Substitutions in a minibinder against Protein yippee-like

The target, Protein yippee-like from Opisthokonta, possibly a single domain: MGLSYNIYLNSSKIYGCKNCKTHLSNHDDIISRNFRGQHGKAYLFDNVVNVTESEPNERNMTTGRHIVRDIHCRQCKETVGWKYDKAYEASEKYKEGKFILEGELLCTVS

The starting minibinder, 72 residues long: NRKMELVREIMRLVKEGEVDDEKRHEIRKMLAELLGEEDEKRSVELNYLLVSENYEKFTRLMREVAKKVASQ

This is the structural model for those sequences.
Amino acid sequence: MGLSYNIYLNSSKIYGCKNCKTHLSNHDDIISRNFRGQHGKAYLFDNVVNVTESEPNERNMTTGRHIVRDIHCRQCKETVGWKYDKAYEASEKYKEGKFILEGELLCTVS
Amino acid sequence: NRKMELVREIMRLVKEGEVDDEKRHEIRKMLAELLGEEDEKRSVELNYLLVSENYEKFTRLMREVAKKVASQ
């Protein structure tokens, strides 16, 4: 049985889970600050660590149909955002493999 | 031709500076018409560069697109 370990990020500005401060991503991994989630402002990230992914499900968004997976803090299990698995609109395919973290659910750690 | 018109208008909007959400929306519509589904790789890269506001790299890649369009 393998053990799951938290990854500790080392950069000048780190975002973590608001509930438990587990590191989730670097400021430098932000692709865009112009997203909206279910809880207000959201950020698109290139990379997110220390999360688990739900099963994929289809969502109809204002930008069209997507397949997404909710992501949860690995430590405290709180939902923190989602991962885009598939975007059906050609203009939206740049999101595939990228992550949304909800601004209201984040805190700065460093 | 229509493709060259799209390339020129996209480049004009970026060159004007102050690319707000409205301009980005217009640019994305023009990219979809310009590239369609035939050049998915460039579409993905250009959209990524646009939404990440990396206009230096966006412009460089658009110049490559312009050369390809002009050669057709």
């Amino acid at each position: 049985m393998g053990l799951s370990y938290n990854i500790y990020l080392n950069s000048s500005k780190i975002y973590g889970c608001k509930n438990c401060k587990t590191h989730l991503s670097n400021h430098d991994d932000i692709i865009s600050r112009n997203f909206r989630g279910q809880h207000g402002k959201a950020y698109l990230f290139d990379n997110v660590v220390n999360v688990t992914e739900s099963e994929p499900n289809e969502r109809n968004m204002t930008t069209g149909r997507h397949i997404v997976r909710d992501i949860h803090c690995r430590q405290c299990k709180e939902t923190v955002g989602w991962k885009y698995d598939k975007a059906y609109e050609a203009s939206e395919k740049y999101k595939e493999g990228k992550f949304i973290l909800e601004g209201e659910l984040l805190c700065t750690v460093s | 031709n229509r493709k060259m018109e799209l390339v020129r208008e996209i480049m004009r909007l970026v060159k004007e500076g102050e690319v707000d959400d409205e301009k980005r929306h217009e640019i994305r519509k023009m990219l979809a018409e310009l590239l369609g589904e035939e050049d998915e790789k460039r579409s993905v890269e250009l959209n990524y560069l646009l939404v990440s506001e990396n206009y230096e790299k966006f412009t460089r890649l658009m110049r490559e697109v312009a050369k390809k369009v002009a050669s057709q």

All structures and binding effects here are computed, and none has been measured. The site combines the target's loop residues I31, S32, N34, D46 and A90 to E92 with helical K93 and Y94 and strand residue K98. From binder helix 2, R28 reaches target S91, E92 and Y94. Along helix 3, E40, V44, N47 and V51 cover the stretch from S91 to Y94, while Y48 and S52 meet I31.

The first candidate combines V51N and S52L, where valine rests against target Y94 and serine against I31. Introduced into this binder, the pair is a large predicted setback for binding. No reliable pose emerges. A polar amide may suit the aromatic ring poorly, or leucine may crowd I31.

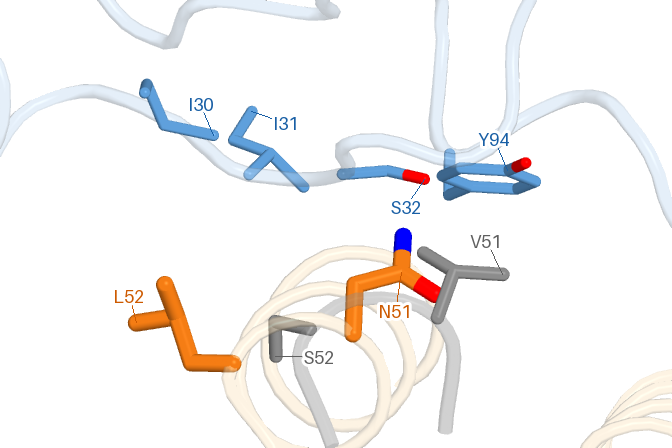
V51N and S52L near target I30, I31, S32 and Y94, with old side chains gray, new ones orange and target residues blue. Dashes in these pictures mark polar contacts in a single prediction; the description keeps to bonds found in a majority of the models.

L46A and N47M also lie in helix 3, where L46 has no lasting target contact and N47 lies against target S91 and Y94. Following these substitutions, the binder is expected to bind more tightly, and it becomes the running best. M47 keeps the same partners, while binder D21 gains packing and a hydrogen bond with target N34, and binder A32 meets A90. Flexible, nonpolar methionine plausibly suits the tyrosine ring, though its effect cannot be separated from that of L46A.

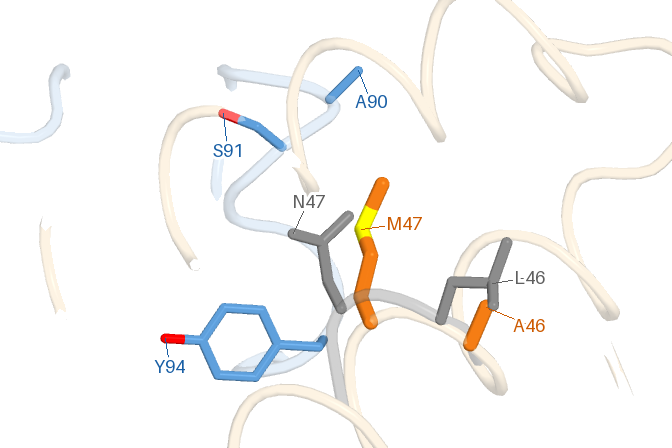
N47M and L46A with target A90, S91 and Y94.

M47Y replaces that methionine against target S91 and Y94. Against the target, it makes for a far worse predicted binder. The complex cannot be placed with confidence, perhaps because a rigid ring does not fit where methionine can bend.

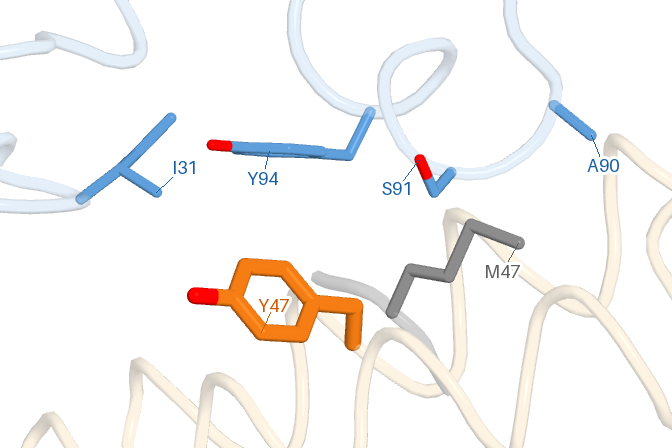
M47Y with target I31, A90, S91 and Y94.

A32S and V51I alter the helix 2 contact with target A90 and the helix 3 contact with Y94. Following both, computed binding is sharply reduced, with no dependable pose. These small nonpolar contacts may tolerate little added polarity or bulk, but either substitution could be responsible.

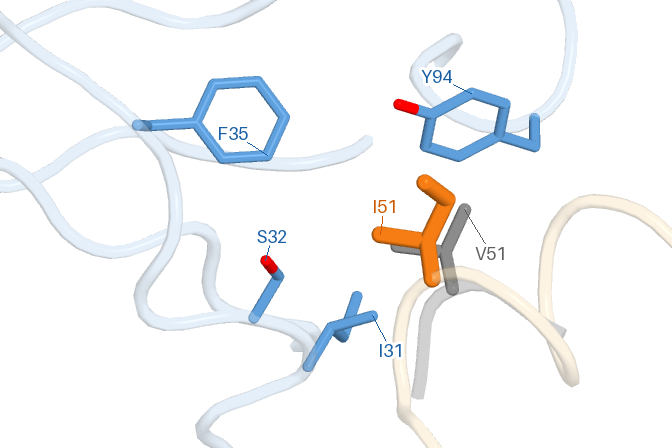
V51I with target I31, S32, F35 and Y94.

H25R and R28M sit in helix 2. H25 grazes target S91 and E92, while R28 hydrogen-bonds to the S91 backbone, lies against S91 and Y94, and forms a salt bridge with E92. In this binder, the pair is a modelled setback for binding. R25 finds no steady partner, and M28 keeps only the Y94 contact. Methionine seems to mimic arginine's hydrocarbon stem without replacing its charged tip.

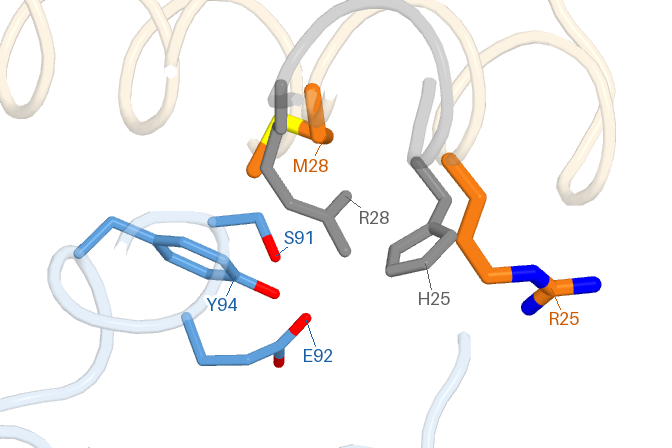
R28M and H25R with target S91, E92 and Y94.

R28K changes the same arginine, alongside E53L at a loop position that brushes target N34. With these substitutions, the binder is predicted to bind less tightly. K28 retains only the E92 salt bridge, L53 has no stable contact, and binder D21 loses its packing against N34. Positive charge alone appears insufficient at position 28, although E53L may contribute.

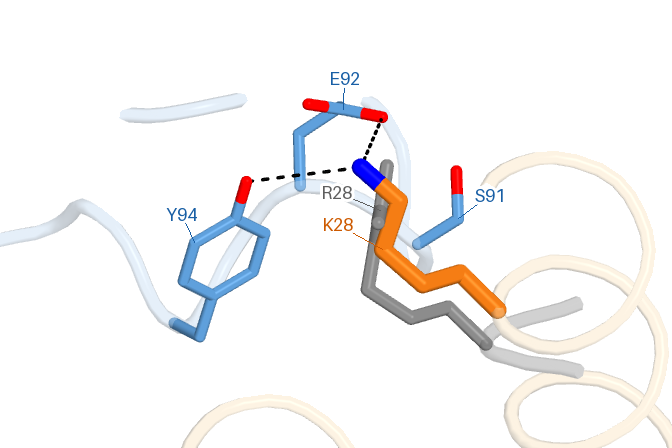
R28K with target S91, E92 and Y94.

The next candidate pairs V51N, at the valine on target Y94, with E53S, at the glutamate near N34. Together they make for a much worse binder in the prediction, and the pose is uncertain. Both candidates carrying N51 fare badly, which suggests a need for nonpolar character here, though neither isolates it.

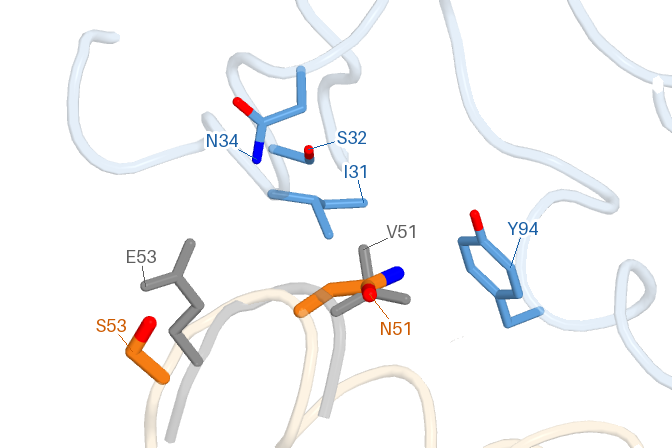
V51N and E53S, laid onto the earlier design's pose, with target I31, S32, N34 and Y94.

K29L in helix 2 and E40W in helix 3 replace residues that only skim target S91 and K93, respectively. Following this pair, predicted binding is enhanced, and both enter the running best. L29 settles against S91, W40 makes no persistent contact, and binder A32 loses its contact with A90. Leucine's packing is the likelier explanation, but this candidate alone cannot establish it.

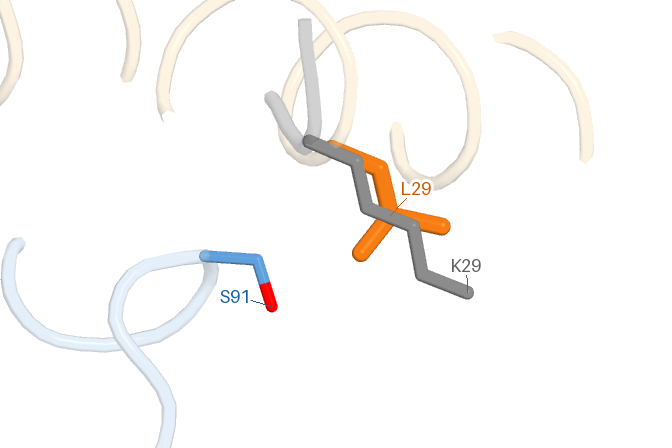
K29L with target S91.

Y48M replaces a helix 3 tyrosine that contacts target I31, D46 and K98 and hydrogen-bonds to D46. Introduced here, it is a severe setback for computed binding. No trustworthy pose remains. The site probably needs the broad ring, its hydroxyl or both, and methionine offers neither.

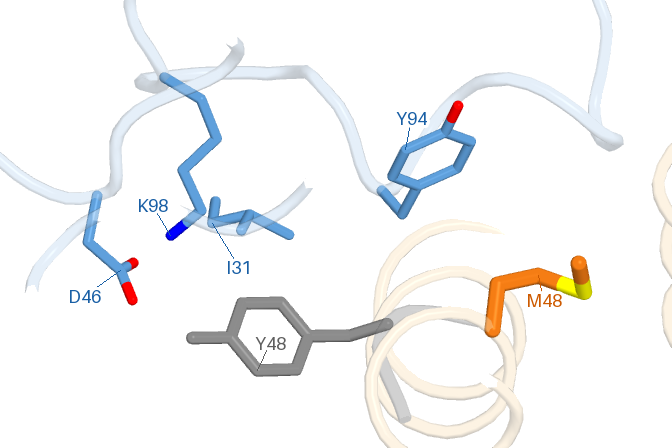
Y48M, laid onto the earlier design's pose, with target I31, D46, Y94 and K98.

R24K and R28A change two helix 2 arginines, the first just reaching target N34 and the second engaging S91, E92 and Y94. Following these substitutions, the binder is expected to bind far less tightly. K24 has no steady partner and A28 touches only S91. Binder V44 gains contact with K93, but D21 loses its packing on N34, as does M47 on S91. Removing the long R28 side chain may loosen its surroundings too.

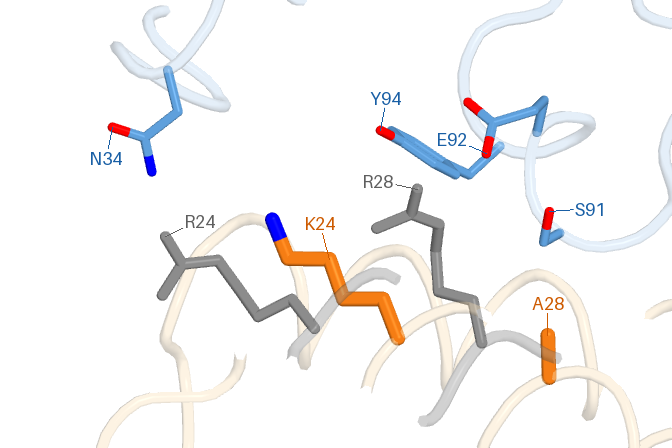
R28A and R24K with target N34, S91, E92 and Y94.

W40E returns a tryptophan with no lasting target contact to the starting glutamate. Against the target, this makes for a better predicted binder and the new running best. E40 only grazes target K93, so contacts explain little; charge attraction or a more water-friendly surface may help. With position 40 restored, K29L stands alone as the useful half of the earlier pair.

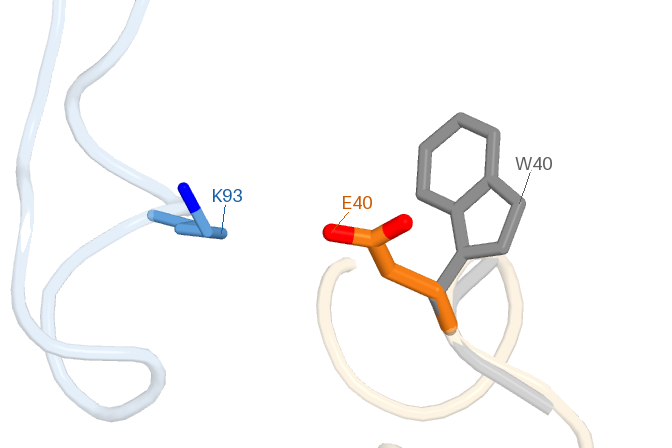
W40E with target K93.

D20S, at a loop position without steady target contact, accompanies R28A, at the arginine spanning target S91, E92 and Y94. Following the pair, modelled binding is greatly reduced. S20 remains unengaged and A28 again touches only S91. The same D21 and M47 packing disappears, along with a hydrogen bond that the running best makes from E53 to target N34. Similar losses with different companion substitutions point to R28A.

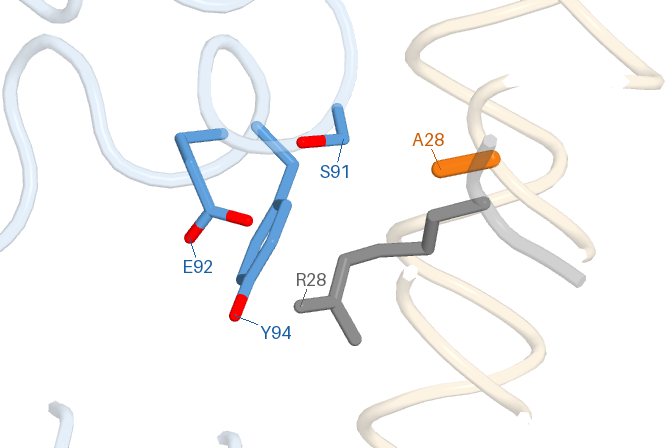
R28A with target S91, E92 and Y94.

L29R exchanges the leucine resting on target S91 for arginine. In this binder, it is a major predicted setback for binding. R29 holds no stable contact, neighbouring R28 loses its S91 backbone hydrogen bond and Y94 packing, and D21 no longer packs against N34. As with the original lysine, a long cationic side chain seems to sit poorly here.

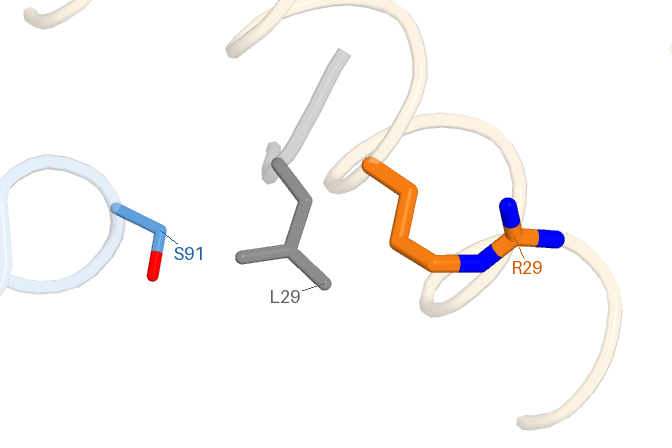
L29R with target S91.

R28N and V51F change two residues touching target Y94, the arginine also holding S91 and E92. With both, the binder is computed to bind much less tightly, and its placement is unresolved. Asparagine probably lacks the necessary reach and charge, while phenylalanine may overfill the valine's space.

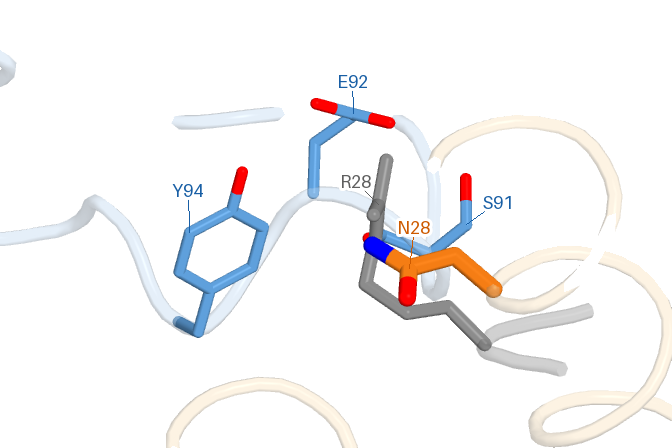
R28N with target S91, E92 and Y94.

D21L and H25L, in helix 2, replace the aspartate hydrogen-bonded to target N34 and the histidine at the edge of S91 and E92. They make for a far worse predicted binder, without a credible pose. Leucine cannot keep the side-chain hydrogen bond, a plausible cause, though H25L may matter as well.

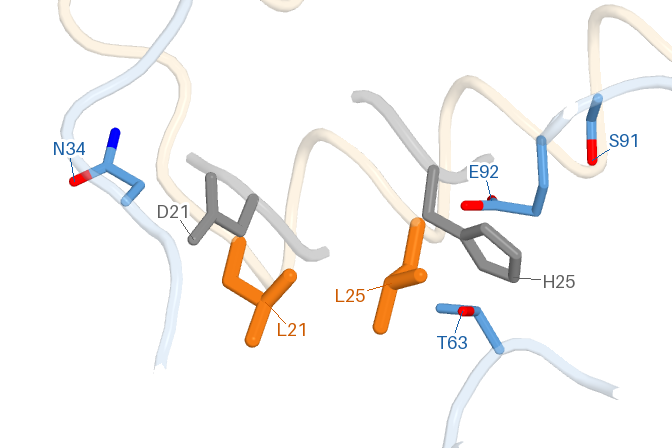
D21L and H25L with target N34, T63, S91 and E92.

L29F puts an aromatic ring where leucine meets target S91. Following it, predicted binding is reduced. F29 still lies against S91, so the contacts do not explain the difference; the smaller aliphatic shape may simply fit better.

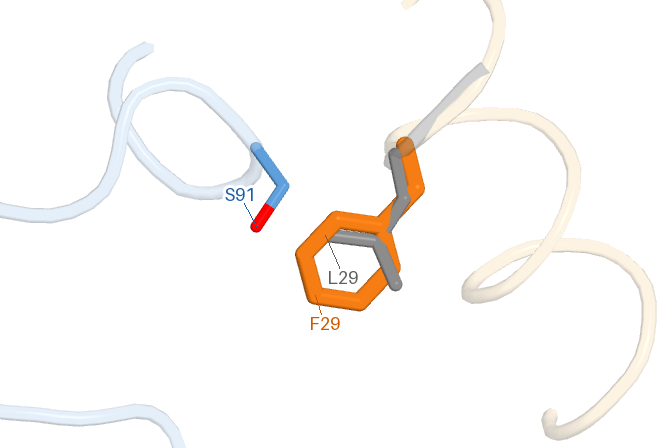
L29F with target S91.

The best design overall carries K29L, L46A and N47M, has a confidently modelled interface, and is predicted to bind far better than the start: NRKMELVREIMRLVKEGEVDDEKRHEIRLMLAELLGEEDEKRSVEAMYLLVSENYEKFTRLMREVAKKVASQ

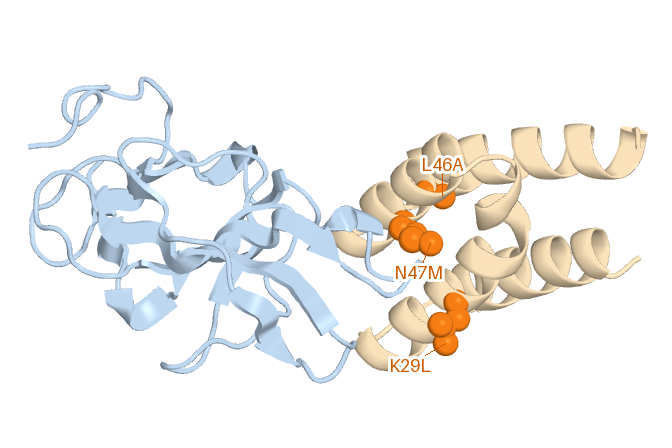
The whole final complex, with the target pale blue, the binder pale orange and side chains that differ from the start as orange spheres.

The predictions favor a binder that surrounds target S91 and Y94 with well-fitted side chains. Arginine at binder position 28 supplies packing, a backbone hydrogen bond and the E92 salt bridge together. Leucine suits position 29 and flexible methionine position 47, with V44 and V51 against Y94 and small A32 against A90. Across the site, the favored design keeps Y48 on target I31, D46 and K98, S52 beside I31, and D21 and E53 hydrogen-bonded to N34. Position 40 does better with glutamate than tryptophan.

The predictions disfavor aromatic rings at binder positions 29 and 47, positive charge at 29, and loss of the tyrosine at 48. They also argue against replacing R28, making V51 larger or polar, or putting leucine in place of the polar contacts at 21, 52 and 53, although that evidence comes only from paired substitutions.